Researcher: Which surface does this 75-residue minibinder cover on YhbY, a ribosome assembly RNA-binding protein from a Tissierellia bacterium?

Target: MLHPKQRAYLKKKAHHLDPVLHIGKSGLSQSFLNELDQALEKHELIKLRLLDNSPFDFAEQMEDLLRESRSEFVSRVGKTLVLYRKSFSLKPEERLLLPPVKK

Starting binder: SLAEILDRLRRTDDEEEVRSLLRQIEGSSDYAGARRVLEAAAEKYESNEALEELVRPAVVALYMAEDDAEEASQQ

Predicted complex (target, then binder):
Amino acid sequence: MLHPKQRAYLKKKAHHLDPVLHIGKSGLSQSFLNELDQALEKHELIKLRLLDNSPFDFAEQMEDLLRESRSEFVSRVGKTLVLYRKSFSLKPEERLLLPPVKK
Amino acid sequence: SLAEILDRLRRTDDEEEVRSLLRQIEGSSDYAGARRVLEAAAEKYESNEALEELVRPAVVALYMAEDDAEEASQQ
Repeated sequence: MLHPKQRAYLKKKAHHLDPVLHIGKSGLSQSFLNELDQALEKHELIKLRLLDNSPFDFAEQMEDLLRESRSEFVSRVGKTLVLYRKSFSLKPEERLLLPPVKK
Repeated sequence: SLAEILDRLRRTDDEEEVRSLLRQIEGSSDYAGARRVLEAAAEKYESNEALEELVRPAVVALYMAEDDAEEASQQ
């Protein structure tokens, strides 16, 4: 789970992102989940948009989305959702460097 | 109170007690206080898979409720 400082950093960094995926009429279809997995592997921090005709419900299905994608919740503003997942497909220098946290 | 809930969460590893305390937080309109309590619980239970799995969805639900409140205040 993201530390609060890390979540705040990612929210700021995501502010200027354009959505790379949309949750449409088919909701959390396997095709959508496959596309989401590929986008997270490529970008780590992504923005996606829930379309008006989608049956997806943030309150009811967010846990399923996060579990299926193995991603972390960053933010949701209206119908725009930001997710993060560290990608080991990227070279270390291409990965986002999250703020360090002490325990 | 949220302070009492936090104190109890710091002292327990009992799954049923944690569930009960998390439900008590759900009704709070003090989002900043609830966030501090849930984030402290998430940190404490980070190494306890069963309890961490209980706390994680509560944290996400709170974050979404905060976002909804912010959006509503701008309409």

Modeller: It covers the target's N-terminus and neighbouring helices and strands, mainly using its fourth helix. Binder Val60, Tyr63 and Met64 gather around target Phe73, while binder Asp67 and Asp68 meet target Arg76. All structures and binding outcomes here are computed estimates, and none has been measured.

Researcher: Would the binder lose grip with glutamine in place of Glu46 and lysine in place of Glu52?

Modeller: No, its predicted grip stays about the same. Neither new side chain holds a steady contact, and Glu52 only grazed target Met1. The starting design remains the current lead.

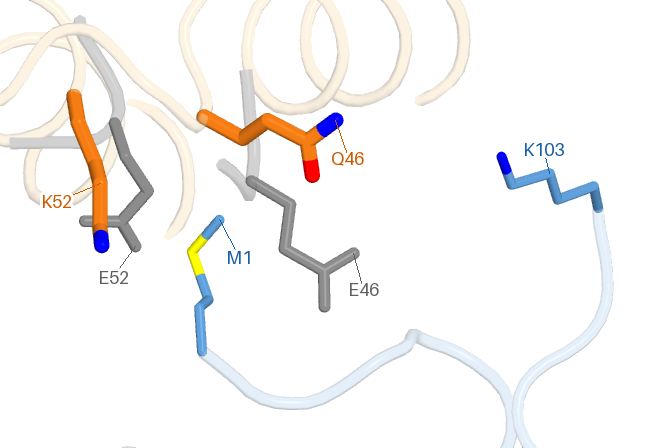
Gln46 and Lys52 with target Met1 and Lys103; close-ups show old side chains gray, new ones orange and target residues blue. Only one of the repeated predictions is pictured each time, with dashes for its possible hydrogen bonds; the description keeps to bonds found in a majority of the models.

Researcher: Estimate the effect of alanine in place of Pro57, serine in place of Asp67 and glutamine in place of Glu71.

Modeller: They likely impair binding, and the variant has no reliable placement. Pro57 lay against target Glu63, while the acids hydrogen-bonded to the backbone of target Arg76 and Gly78. Any of the three could be responsible.

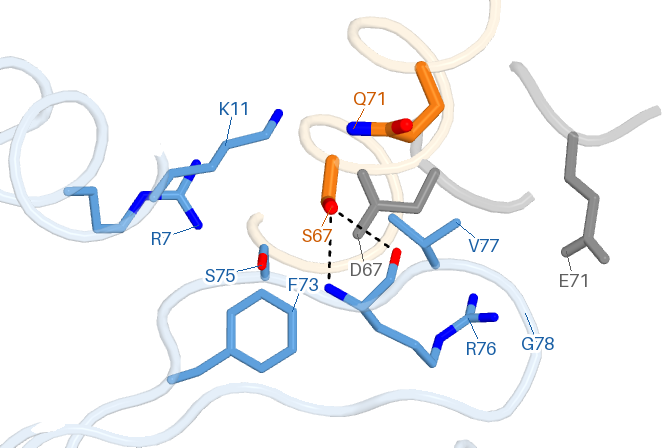
Ser67 and Gln71 with target Arg76, Val77 and Gly78.

Researcher: Is binding predicted to strengthen with methionine in place of Ala61, threonine in place of Asp67 and methionine in place of Glu71?

Modeller: Yes, it appears stronger, making this the current lead. Met61 reaches target Ala59, while Thr67 and Met71 trade backbone hydrogen bonds for contact with target Val77. Added nonpolar packing plausibly helps, though no mutation is isolated.

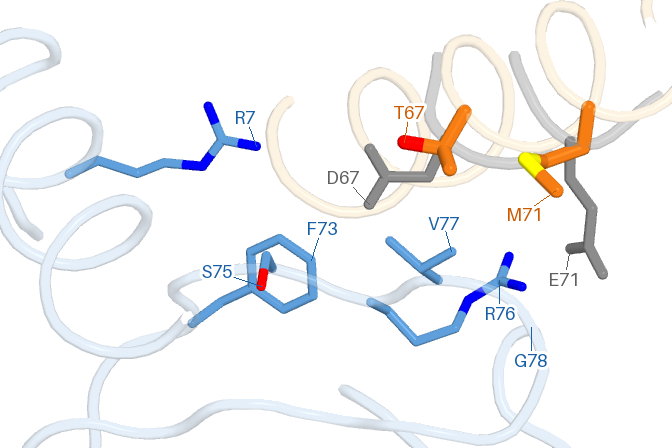
Thr67 and Met71 with target Arg76, Val77 and Gly78.

Researcher: Would grip loosen with phenylalanine in place of both Tyr31 and Arg35?

Modeller: Yes, the predicted grip loosens greatly, with no dependable pose. Tyr31 had no steady contact, and Arg35 sat near the like charge of target Arg7, so the contacts don't explain it.

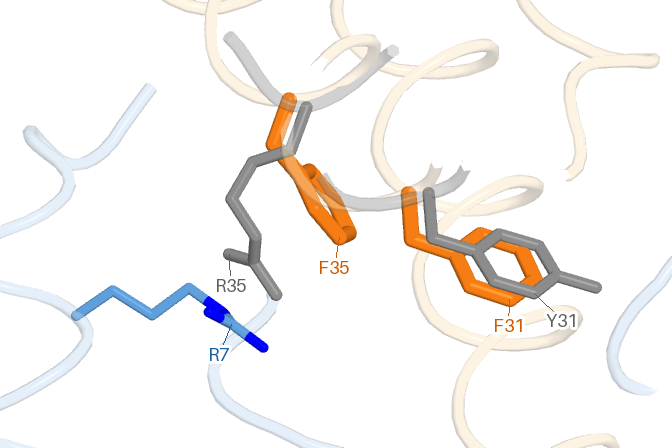
Phe31 and Phe35 laid onto the earlier pose, with target Arg7.

Researcher: What do you expect from aspartate in place of Glu39, serine in place of Tyr63 and arginine in place of Met64?

Modeller: Binding is likely much impaired, and placement becomes uncertain. Glu39 touched target Pro4, while Tyr63 and Met64 covered target Phe73. Serine is small and arginine charged, so both probably suit that nonpolar patch poorly.

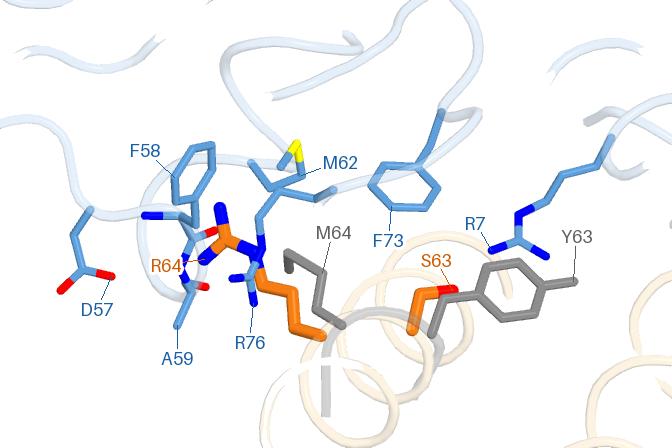
Ser63 and Arg64 laid onto the earlier pose, with target Arg7, Phe58, Met62 and Phe73.

Researcher: Is binding predicted to strengthen with phenylalanine in place of Arg35 and aspartate in place of Thr67?

Modeller: Yes, it appears far stronger, and this becomes the current lead. The pose shifts. Phe35 removes a like-charge pairing and rests on target Met1, His3 and Pro4. Asp67 leaves target Val77, bridges to Arg7 and Lys11, and hydrogen-bonds to Arg76's backbone. Binder Glu66 and Glu70 add salt bridges, and Tyr63 bonds to target Leu2's backbone, although Met61 loses its contact. The two mutations may share the credit.

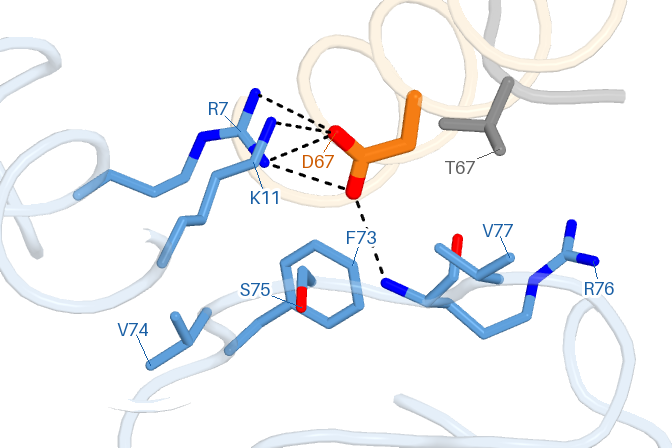
Asp67 with target Arg7, Lys11, Ser75 and Arg76.

Researcher: Would threonine in place of Ser29 and tyrosine in place of Phe35 cost grip?

Modeller: No, predicted grip is about unchanged, so the current lead stands. Position 29 has no steady contact either way. Tyr35 gives up target Met1 but keeps a ring against His3 and Pro4, which seems sufficient.

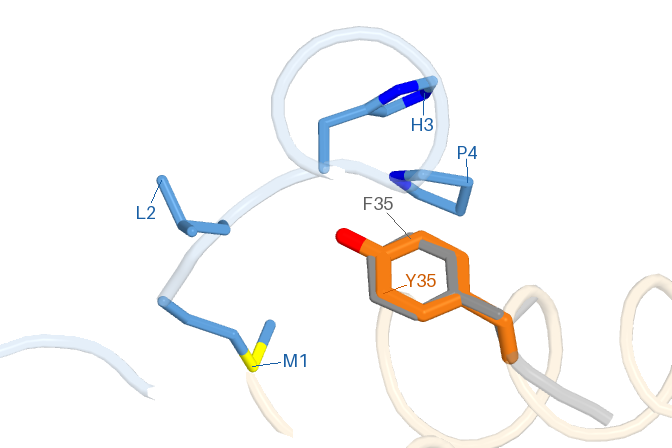
Tyr35 with target Met1, His3 and Pro4.

Researcher: Estimate the effect of glutamine in place of Arg56 and methionine in place of Asp68.

Modeller: They likely impair binding. Arg56 only brushed target Leu66, so the more plausible cost is Asp68's salt bridge to target Arg76, which uncharged methionine cannot form.

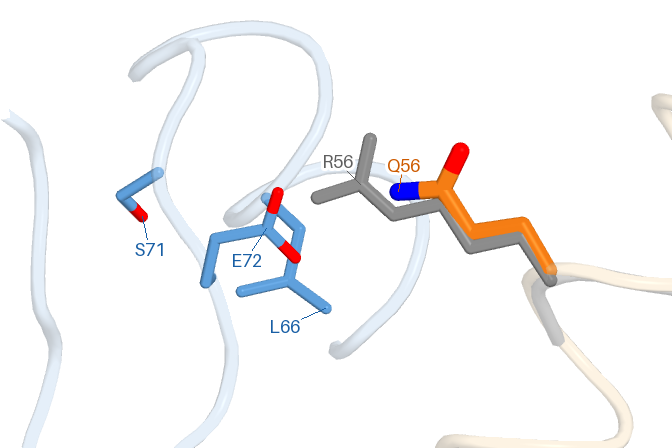
Gln56 with target Leu66, Ser71 and Glu72.

Researcher: Is binding predicted to strengthen with threonine in place of Glu39 and aspartate in place of Tyr63?

Modeller: No, it appears far weaker, without a credible pose. Glu39 was marginal, whereas Tyr63 lay against target Arg7 and Phe73 and bonded to Leu2. Aspartate probably lacks the reach and surface to substitute.

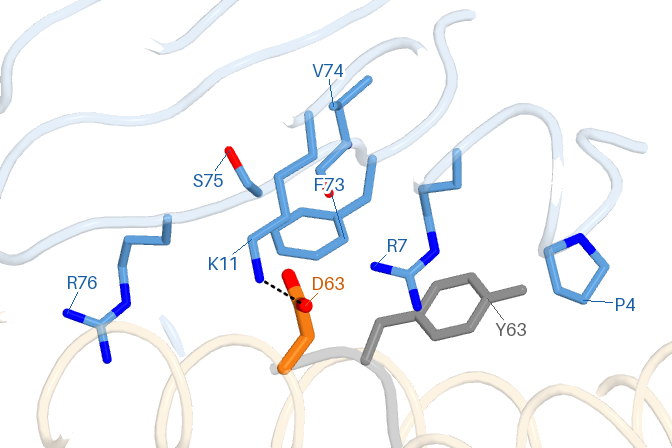
Asp63 with target Pro4, Arg7 and Phe73.

Researcher: Would grip loosen with methionine in place of Phe35, glycine in place of Ala42 and alanine in place of Val60?

Modeller: Yes, it is predicted to loosen. Met35 keeps only target Pro4, and Ala60 keeps target Phe73 but loses Leu66. Thinner packing may explain it, though glycine can also destabilize a helix.

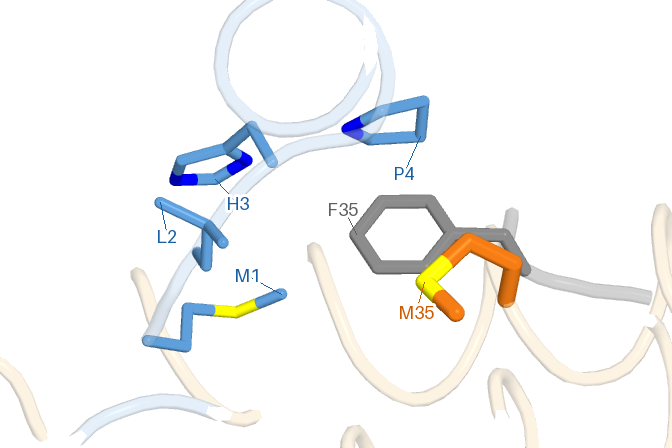
Met35 with target Met1, His3 and Pro4.

Researcher: What do you expect from asparagine in place of Phe35 and glutamine in place of Met71?

Modeller: Binding is likely much impaired. Gln71 still touches target Val77, but small, polar Asn35 loses all the ring's contacts with the target's N-terminus, making it the likelier cause.

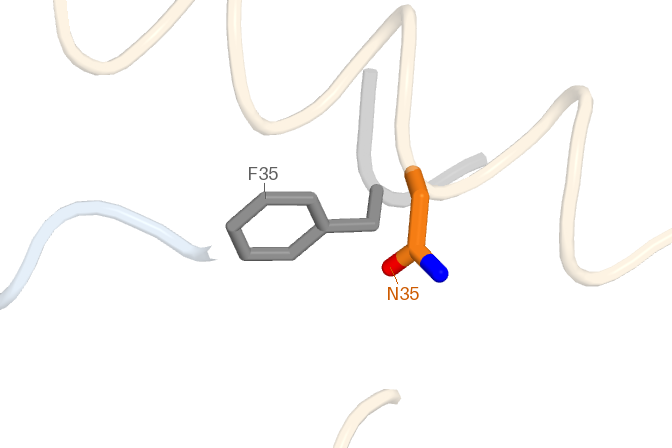
Asn35, with the old binder laid onto the new pose and no target residue close enough to draw.

Researcher: Is binding predicted to strengthen with methionine in place of Tyr63 and phenylalanine in place of Met64?

Modeller: No, it appears far weaker, and no pose is trustworthy. Both originals touched target Phe73. Nonpolar character alone seems insufficient: methionine lacks tyrosine's hydroxyl, and a rigid ring may fit position 64 badly.

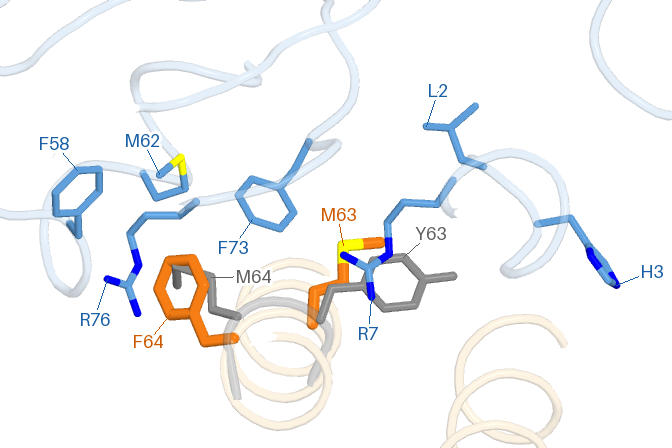
Met63 and Phe64 with target Leu2, Arg7 and Phe73.

Researcher: Would tyrosine in place of Pro57 and alanine in place of Glu66 cost grip?

Modeller: No, predicted grip stays similar, and the current lead is kept. Tyr57 retains contact with target Glu63 and bonds to Ala59's backbone, perhaps offsetting the salt bridge lost between binder Glu66 and target Arg7.

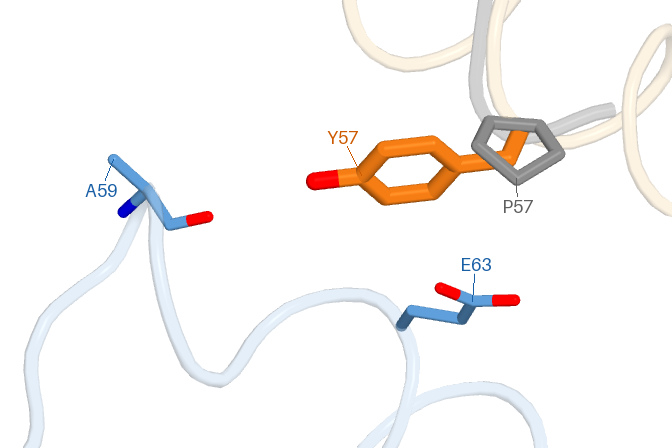
Tyr57 with target Ala59 and Glu63.

Researcher: Estimate the effect of aspartate in place of Pro57 and serine in place of Asp67.

Modeller: They likely impair binding severely, leaving the pose unresolved. Serine cannot keep the salt bridges to target Arg7 and Lys11, and Asp57 could be repelled by target Glu63.

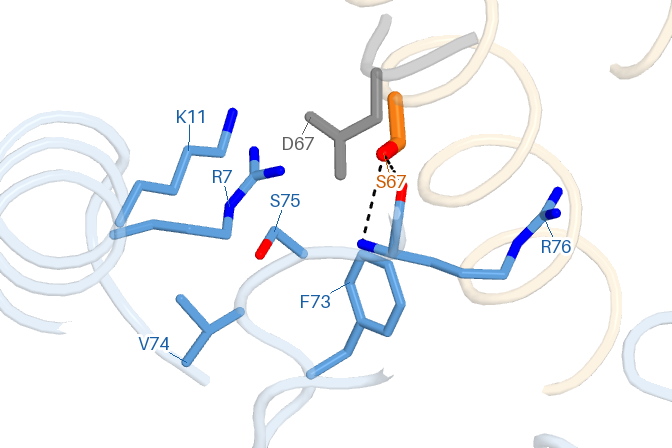
Ser67 with target Arg7, Lys11 and Arg76.

Researcher: Is binding predicted to strengthen with glutamate in place of Tyr63 and asparagine in place of Glu66?

Modeller: No, it appears far weaker, with no reliable placement. Both originals engaged target Arg7. Since the Ala66 variant held up, losing tyrosine's ring is the stronger suspect.

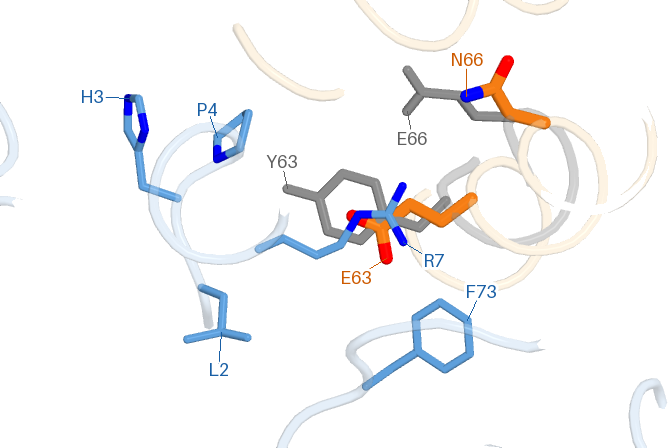
Glu63 and Asn66 with target Leu2, Arg7 and Phe73.

Researcher: Would grip loosen with valine in place of Ile25 and arginine in place of Glu53?

Modeller: No, its predicted grip tightens, making this the current lead. Neither position steadily touches the target before or after, so the contacts offer no explanation.

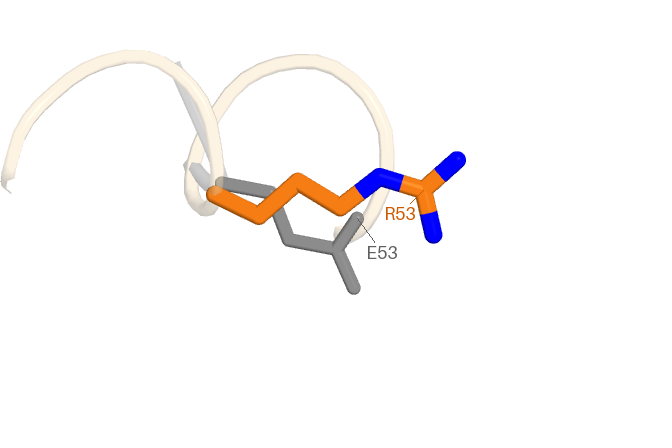
Arg53, with no target residue close enough to draw.

Researcher: What do you expect from phenylalanine in place of Tyr31 and leucine in place of Tyr63?

Modeller: Binding is likely much impaired. Leu63 keeps target Arg7 and Phe73 but loses Pro4 and the Leu2 hydrogen bond, and binder Phe35 comes off target His3 and Pro4. Phe31 makes no steady contact, yet both variants carrying it fare badly, so it may contribute.

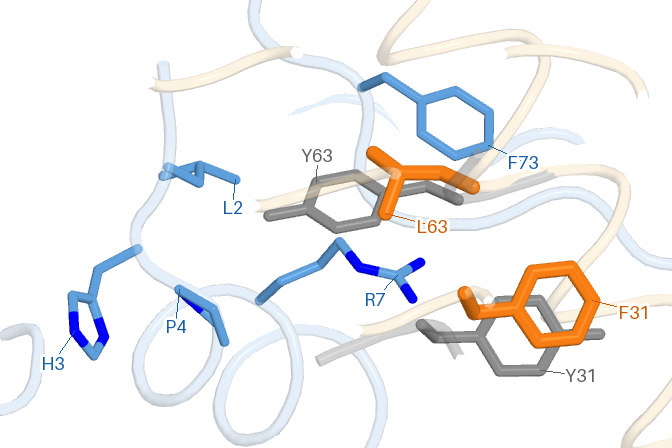
Phe31 and Leu63 with target Leu2, Pro4, Arg7 and Phe73.

Researcher: Is binding predicted to strengthen with glutamine in place of Glu39 and lysine in place of Arg56?

Modeller: No, it appears comparable, and the current lead stays. Position 39 remains marginal, while Lys56 exchanges a salt bridge with target Glu63 for one with Glu72, apparently an even trade.

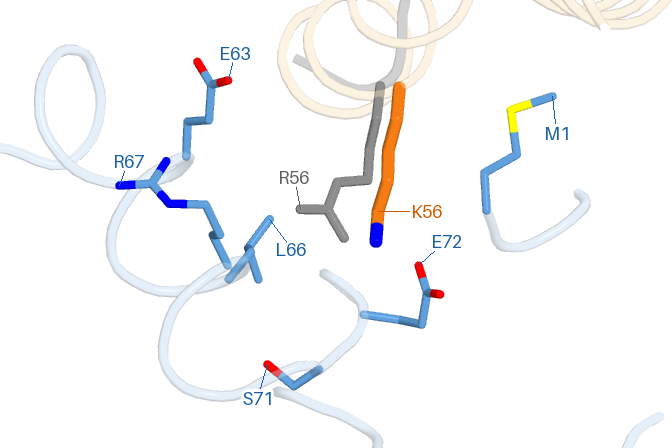
Lys56 with target Glu63 and Glu72.

Researcher: Would phenylalanine in place of Val60 and isoleucine in place of Asp68 cost grip?

Modeller: Yes, the predicted grip loosens greatly. Phe60 adds contacts with target Met62 and Glu63, but Ile68 forfeits the salt bridge to target Arg76. Binder Asp67 and Met71 also lose their hold on that strand, perhaps because the larger ring displaces the helix.

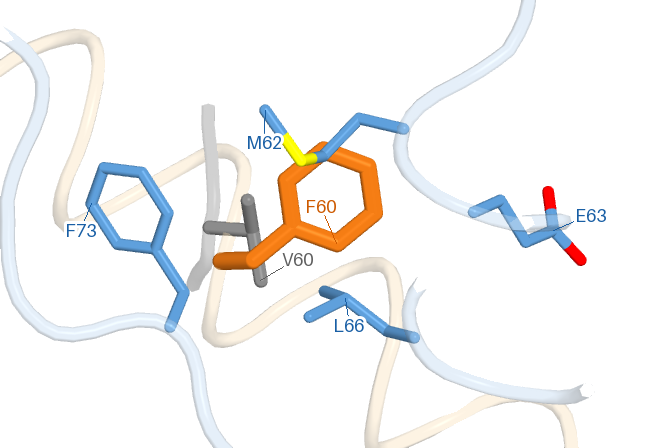
Phe60 with target Met62, Glu63, Leu66 and Phe73.

Researcher: Which design comes out best, and what does this target want?

Modeller: The best carries Val25, Phe35, Arg53, Met61 and Met71, with Asp67 restored. It has a confidently modelled interface and is predicted to bind far better than the start.

Final binder: SLAEILDRLRRTDDEEEVRSLLRQVEGSSDYAGAFRVLEAAAEKYESNEALERLVRPAVVMLYMAEDDAEMASQQ

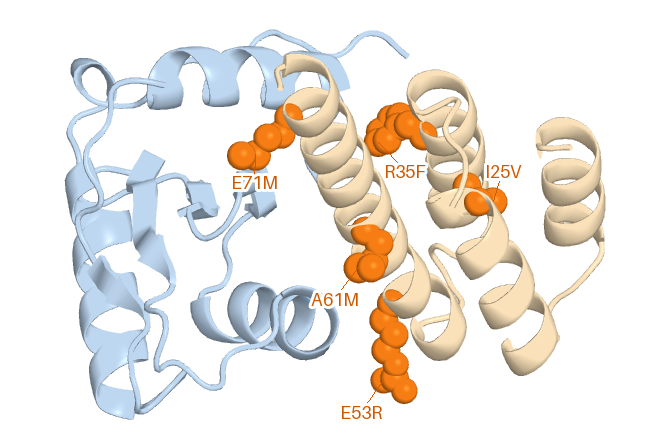
The final complex, with target pale blue, binder pale orange and side chains differing from the start as orange spheres.

Modeller: The predictions favor an aromatic ring at binder position 35, against target His3 and Pro4. They favor binder Val60, Tyr63 and Met64 around target Phe73, with the tyrosine also bonding to target Leu2. Acidic binder residues suit the basic rim: Asp67 for target Arg7 and Lys11, and Asp68 for Arg76, supported by Glu66 and Glu70. Binder Met71 covers target Val77.

They argue against replacing binder Tyr63, Tyr31 or Asp68, resizing Val60, or putting asparagine at 35 or serine at 67. Every variant combines mutations, so each single-position preference remains an inference.